Fitting a helical minibinder to pyocin activator protein PrtN

The site on pyocin activator protein PrtN poses a mixed chemical problem. A helix near the N-terminus displays nonpolar side chains, with loop backbone and charged groups close by. A binder has to cover the greasy surface without depriving those polar groups of partners. Every structure and binding change described here comes from a prediction model, and none from laboratory measurement.

Target sequence: MSNTFAMLLAKHKATSLSLTEVREGYFPHLKTDKSLRALITKGEIKLPTFKAHPSRVAPLRVRVEDLATYLDTQAQTAA

Starting design, a 70-residue minibinder: SKKMSKSEKLKEASRIFKEIYKEWKKKKGISFEEFKENVEALAEAFNIFKKKLGLSTEQATEILIKLINQ

Folding the sequences together gives this model.
Amino acid sequence: MSNTFAMLLAKHKATSLSLTEVREGYFPHLKTDKSLRALITKGEIKLPTFKAHPSRVAPLRVRVEDLATYLDTQAQTAA
Amino acid sequence: SKKMSKSEKLKEASRIFKEIYKEWKKKKGISFEEFKENVEALAEAFNIFKKKLGLSTEQATEILIKLINQ
Repeated sequence: MSNTFAMLLAKHKATSLSLTEVREGYFPHLKTDKSLRALITKGEIKLPTFKAHPSRVAPLRVRVEDLATYLDTQAQTAA
Repeated sequence: SKKMSKSEKLKEASRIFKEIYKEWKKKKGISFEEFKENVEALAEAFNIFKKKLGLSTEQATEILIKLINQ
């Protein structure tokens, strides 16, 4: 596993995070979950999401593995 | 080969986790609580779980989280 993945597991002690947890922890410049969701939907934030239940209204979640990959990719492409 | 149940995989992973901790305690002198929060130790345990128990990333992650939260 990557160091980022291990760090996130140690910090969150969970396999996935809510969209709110992701925003508050890693996108604090975005003031609403709607703003984060819009950027993900547009493909500007390349972060996979999933629903725990097959429902239109089920909240979006992010796997810690996928968040780790995103953060590592951002570190590589940062100027 | 023998198929291990989910319960048997967790029991064996717990045994392996304790074995890894014994080596870390011997080398580094850290407590079990410090071990459970040590990034390098968790990465080592995760990799050993996948290799020795033939676990997917999802399976190894779930087991590791259970062991950390005990």

The binder initially meets the target through helix 3 (V39, L42, A43, F46, N47) and helix 4 (T57, T61, I65, I68, N69). Each round makes substitutions in the current lead, the best design so far, and is judged against it.

The first round makes F32L in binder helix 2, where the phenylalanine has no consistent contact with the target. For this variant, binding probably improves, and it becomes the current lead. The leucine makes no lasting contact either, but binder E37 gains a salt bridge to target K13. The effect seems indirect, perhaps a shift in how helix 2 sits.

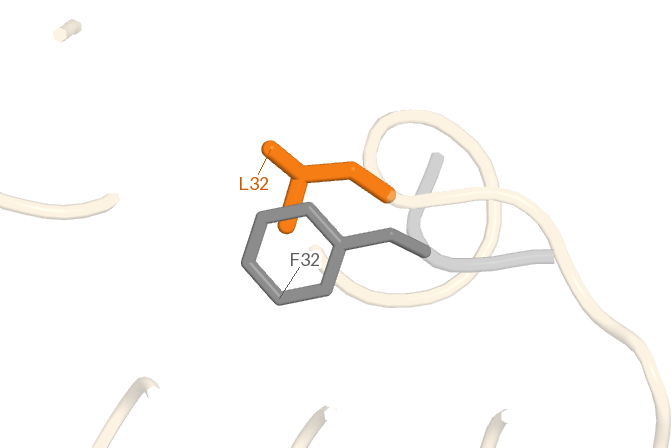
F32L has no target residue near enough to draw; close-ups show the old side chain in gray, the new one in orange and target residues in blue. Dashes in these pictures mark polar contacts in a single prediction; the text goes by what most predictions agree on, which may be fewer bonds.

Next comes A43D in helix 3, replacing an alanine that rests against target M1. The predicted verdict is a large loss. The model cannot place this binder reliably, plausibly because a carboxylate is costly to bury against a methionine.

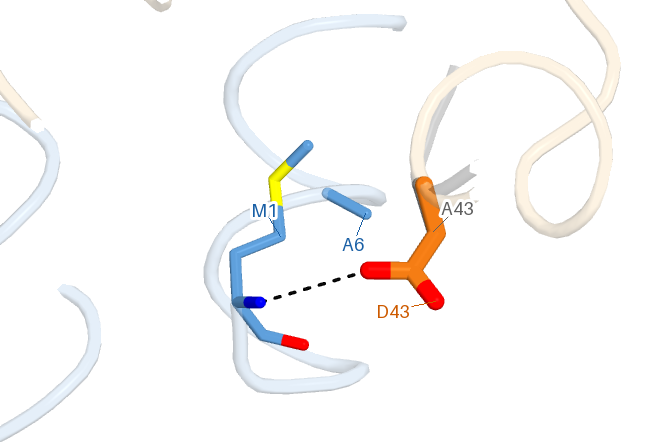
A43D with target M1 and A6.

Round three pairs E58Q/I68L in helix 4. E58 has no stable partner here, while I68 leans on target K13. Modeling suggests that the pair loosens binding. No dependable complex emerges, so the two effects cannot be separated.

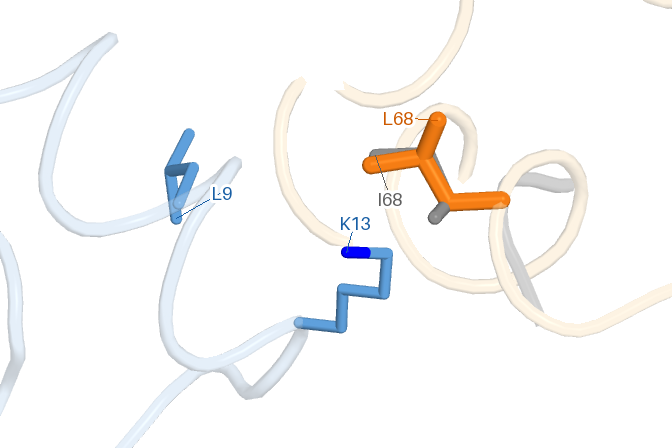
I68L beside target L9 and K13.

F46H/T61A alters both contact helices: F46 covers target M1 and F5, and T61 touches target F5, L9 and T15. Binding probably deteriorates. H46 keeps only F5, A61 gives up T15, and binder A43 and N47 both lose hold of target M1. Two smaller side chains may together leave too little of the patch covered.

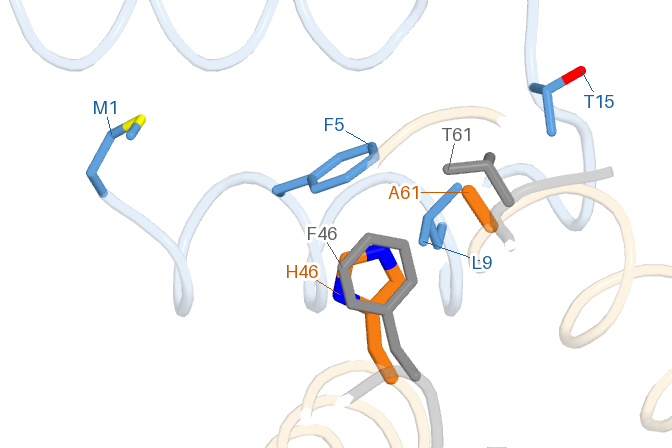
T61A and F46H with target M1, F5, L9 and T15.

In L42M/N47D, the leucine being replaced sits on target A10, and the asparagine hydrogen-bonds to the backbone of target M1. The computed result is a heavy loss, with no trustworthy placement. Aspartate lacks the amide's hydrogen-bond donor and methionine is more flexible than leucine, so either could be responsible.

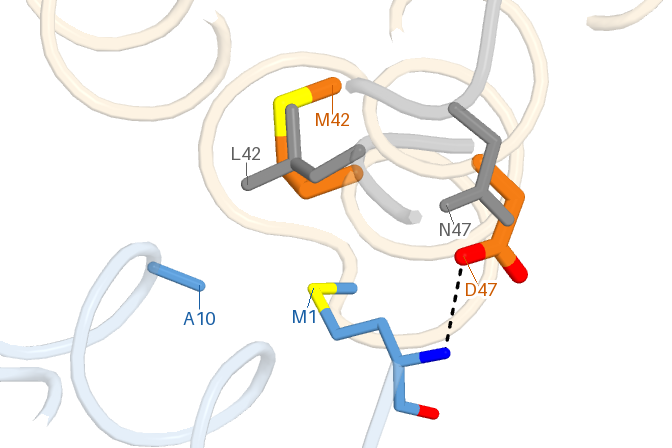
L42M and N47D near target M1 and A10.

L42M/T61S changes the same contact with target A10 along with the threonine over target F5, L9 and T15. The prediction is much looser binding than the current lead's, and the binder's position is again uncertain. Serine lacks threonine's methyl group, which may cost packing, though L42M is common to both of these losses.

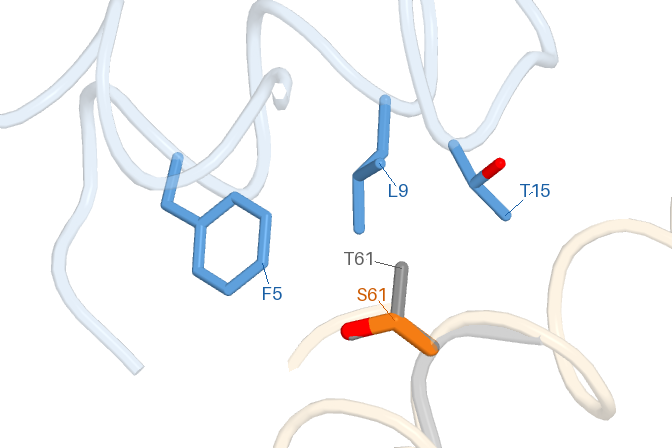
T61S with target F5, L9 and T15, the variant laid onto the earlier design's pose.

L42I, on its own, puts an isomer in place of the leucine on target A10. Binding probably improves greatly, and this becomes the current lead. I42 touches target A6 as well as A10, and binder E37 now also packs against target K13. Branching close to the backbone likely suits the shallow surface formed by two alanines one helical turn apart.

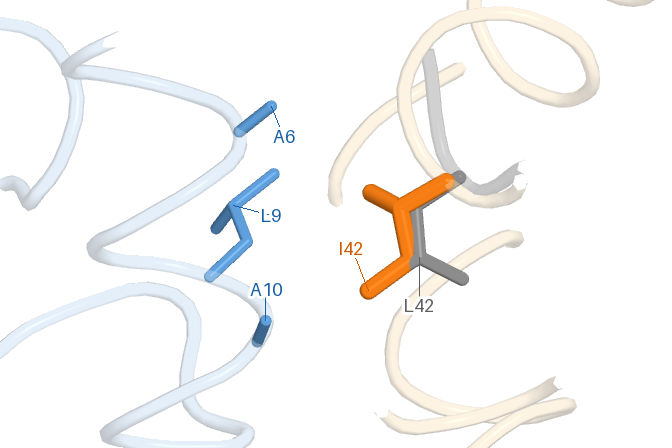
L42I against target A6, L9 and A10.

A43V/T57Q enlarges two residues, the alanine at target M1 and the helix 4 threonine at target F5. The predicted verdict is a large loss. V43 still meets M1, and Q57 touches F5 while adding packing and a hydrogen bond to target E65, but binder F46 loses F5. The extra bulk may push the surfaces out of register, at a cost the new bond does not repay.

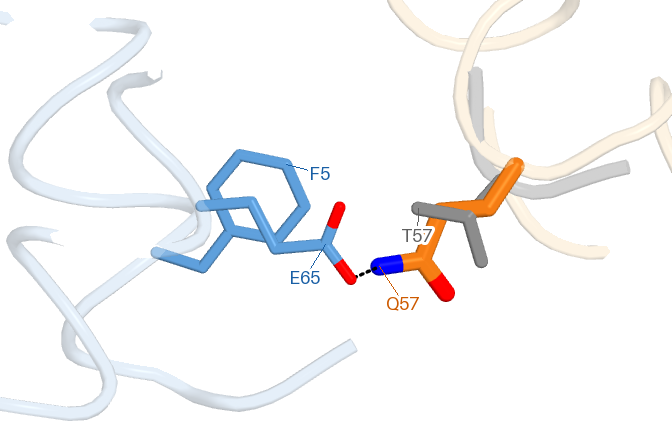
T57Q with target F5 and E65.

I65M replaces the helix 4 isoleucine that spans target L9, K13, A14 and T15. The modeled complex points to far weaker binding. Methionine reaches the same residues, and binder I42 even gains target L9, so the contacts do not explain the drop. A flexible chain may simply fill this spot less well.

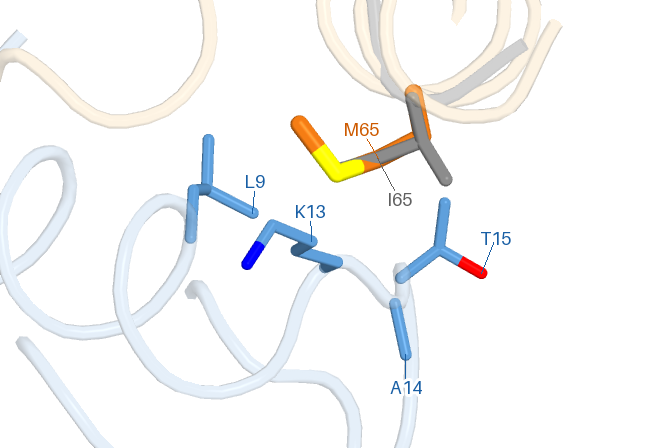
I65M among target L9, K13, A14 and T15.

F46H/S56N changes the ring on target M1 and F5 and a loop serine with no persistent target contact. Binding probably improves, and both substitutions enter the current lead. H46 touches M1 alone, N56 stays clear of the interface, and binder I42 extends to target L9. The helix may settle better with a smaller ring, but F46H was also part of a loss, and neither substitution is tested alone.

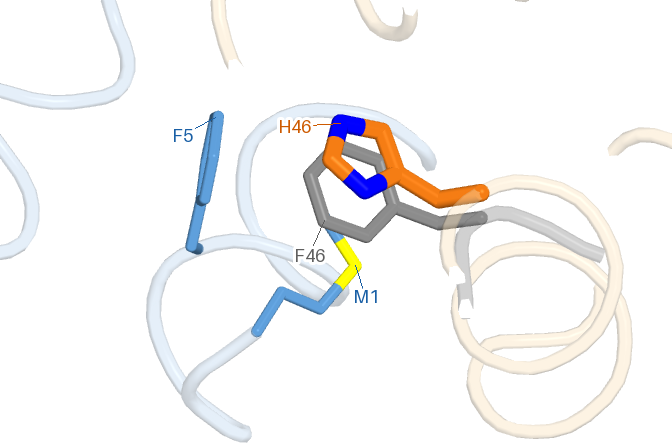
F46H next to target M1 and F5.

E58Q/T61A acts on a glutamate that now forms a salt bridge with target R63, and on the threonine at target F5, L9 and T15. The computed verdict is neutral, and the current lead stays. Q58 only grazes target T15, R63 and E65, A61 retains just L9, and binder A43 loses target M1. The contacts do not reveal why this costs so little, but the salt bridge appears dispensable here.

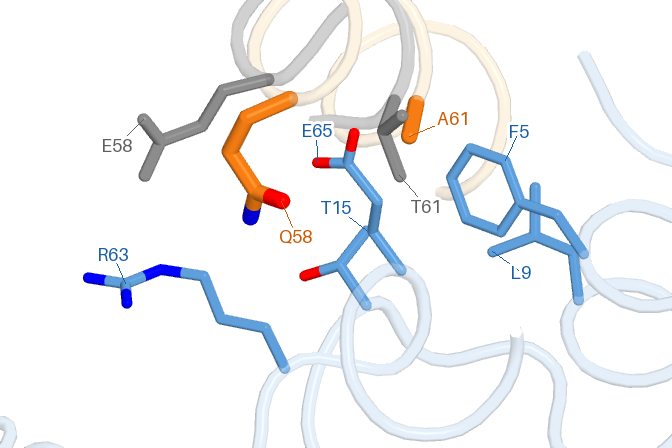
T61A and E58Q with target F5, L9, T15, R63 and E65.

E62H/I65A, both in helix 4, replaces a glutamate that brushes target T15 and the isoleucine across target L9, K13, A14 and T15. Modeling suggests sharply weakened binding and gives no reliable arrangement. Alanine probably leaves a gap where isoleucine sat, although the histidine may contribute.

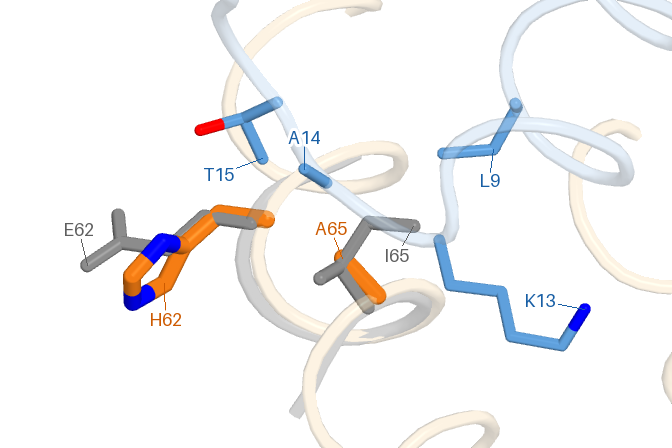
I65A and E62H near target L9, K13, A14 and T15.

T61N changes only the threonine facing target F5, L9 and T15. Binding probably deteriorates severely, and the model finds no convincing complex. Since alanine can be tolerated here, the likely trouble is a larger, polar amide forced against nonpolar side chains.

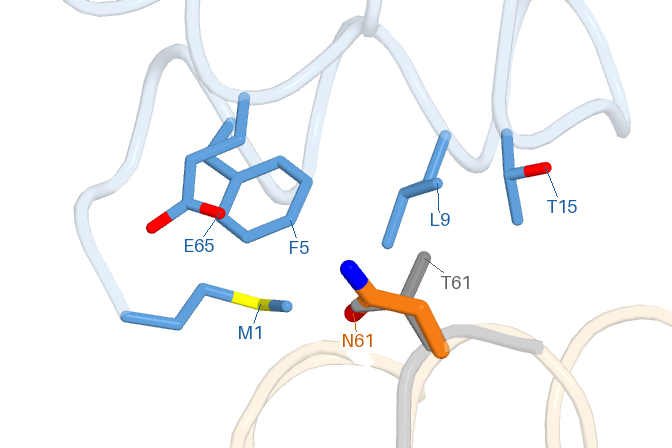
T61N with target M1, F5, L9, T15 and E65.

I42M/I65T replaces both the isoleucine on target A6, L9 and A10 and the one on target L9, K13, A14 and T15. The predicted verdict is a steep loss. The binder adopts a different pose, with M42 on target F5 and T65 hardly reaching target A6. Together, these isoleucines seem to fix its position.

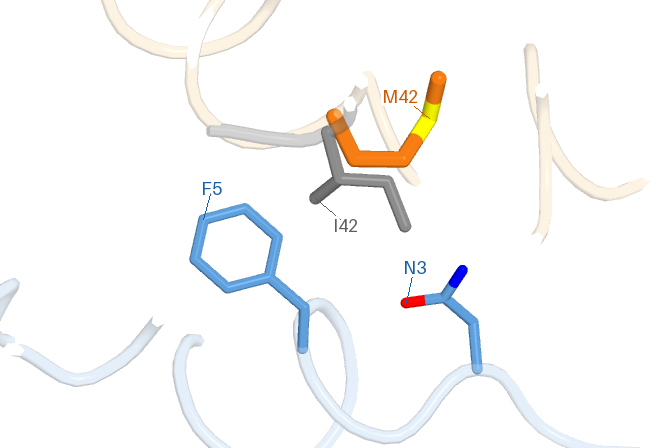
I42M near target N3 and F5, with the old binder laid onto the new pose.

I65M is now tried in the lead containing H46 and N56, where the isoleucine still covers target L9, K13, A14 and T15. The modeled complex suggests looser binding. Methionine again preserves those partners, which hints that shape and rigidity matter beyond simply touching them.

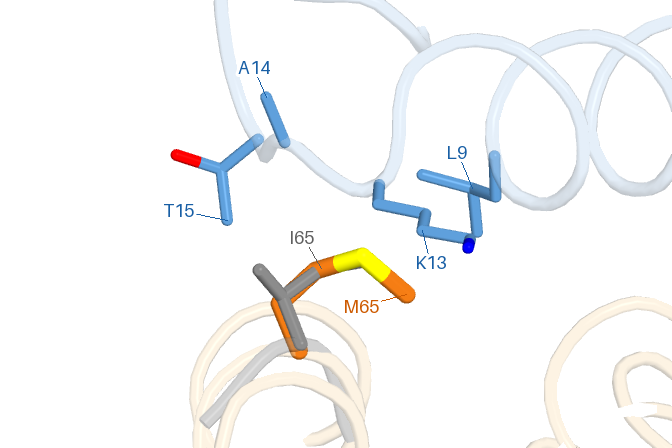
I65M with target L9, K13, A14 and T15.

E37W/N69D changes two partners of target K13: E37 packs against it and forms a salt bridge, while N69 hydrogen-bonds to its backbone. Binding probably deteriorates a great deal, and no credible pose results. Tryptophan may crowd this edge, and aspartate cannot donate a hydrogen bond to a backbone carbonyl, but their shares are unknown.

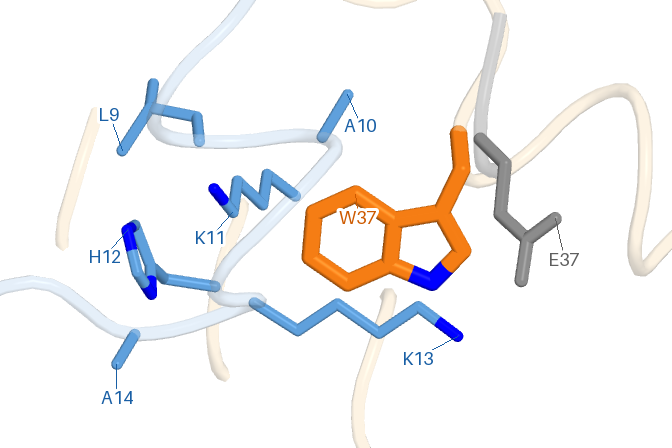
E37W beside target residues L9 through A14, the variant laid onto the earlier design's pose.

E37S/T57S shortens the glutamate paired with target K13 and the threonine that now packs against target F5 and E65. The computed verdict is a gain, and the variant becomes the current lead. S37 hydrogen-bonds to K13 and S57 to E65. Small hydroxyl side chains may satisfy these charged groups without crowding, though the credit belongs to the pair.

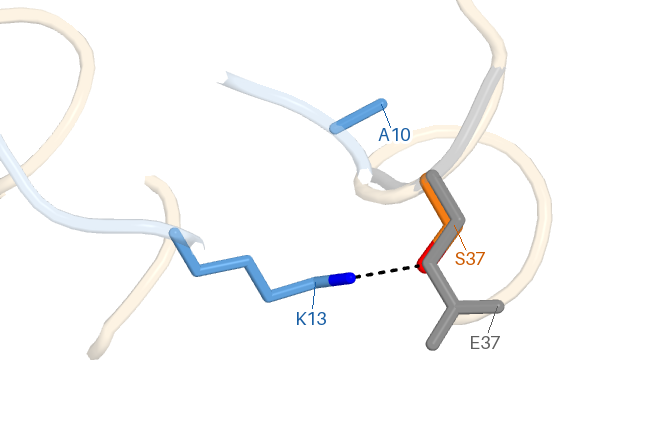
E37S with target A10 and K13.

This last lead is the best design overall, carrying F32L/E37S/L42I/F46H/S56N/T57S. It is predicted to bind far better than the starting design, and the model is confident in its interface.

Final design: SKKMSKSEKLKEASRIFKEIYKEWKKKKGISLEEFKSNVEAIAEAHNIFKKKLGLNSEQATEILIKLINQ

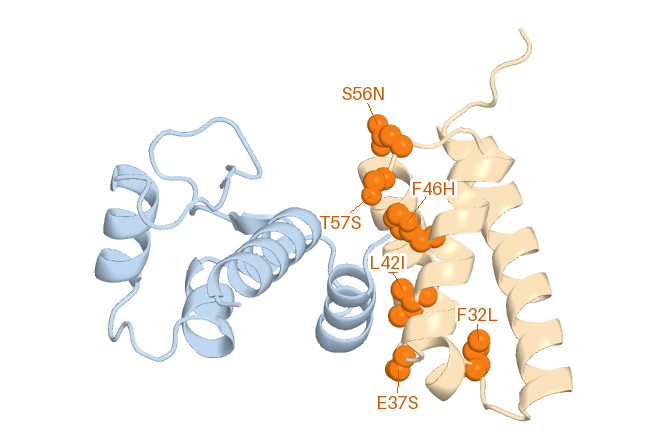
The final complex, with the target in pale blue, the binder in pale orange and side chains that differ from the start as orange spheres.

The predictions favor a compact nonpolar center. Binder I42 lies on target A6, L9 and A10, and binder I65 on target L9, K13, A14 and T15, and isoleucine is the best residue tried at each. Position 61 needs a small side chain over target F5 and L9, with threonine retained and alanine tolerated in one pairing. Binder A43 and H46 cover target M1, while the untested V39 covers target A6 and M7.

Around that center, the predictions favor modest polar groups: binder S37 for target K13, S57 for target E65, and N69 for the backbone of target K13, with binder I68 packed alongside. The salt bridge from binder E58 to target R63 is present but seems optional. The clearest things to avoid are aspartate at 43, asparagine at 61 and methionine at 65. Methionine at 42, smaller residues at 65, added bulk at 37, 43 or 57, and aspartate at 47 or 69 also warrant caution, although they appear only in paired predicted losses.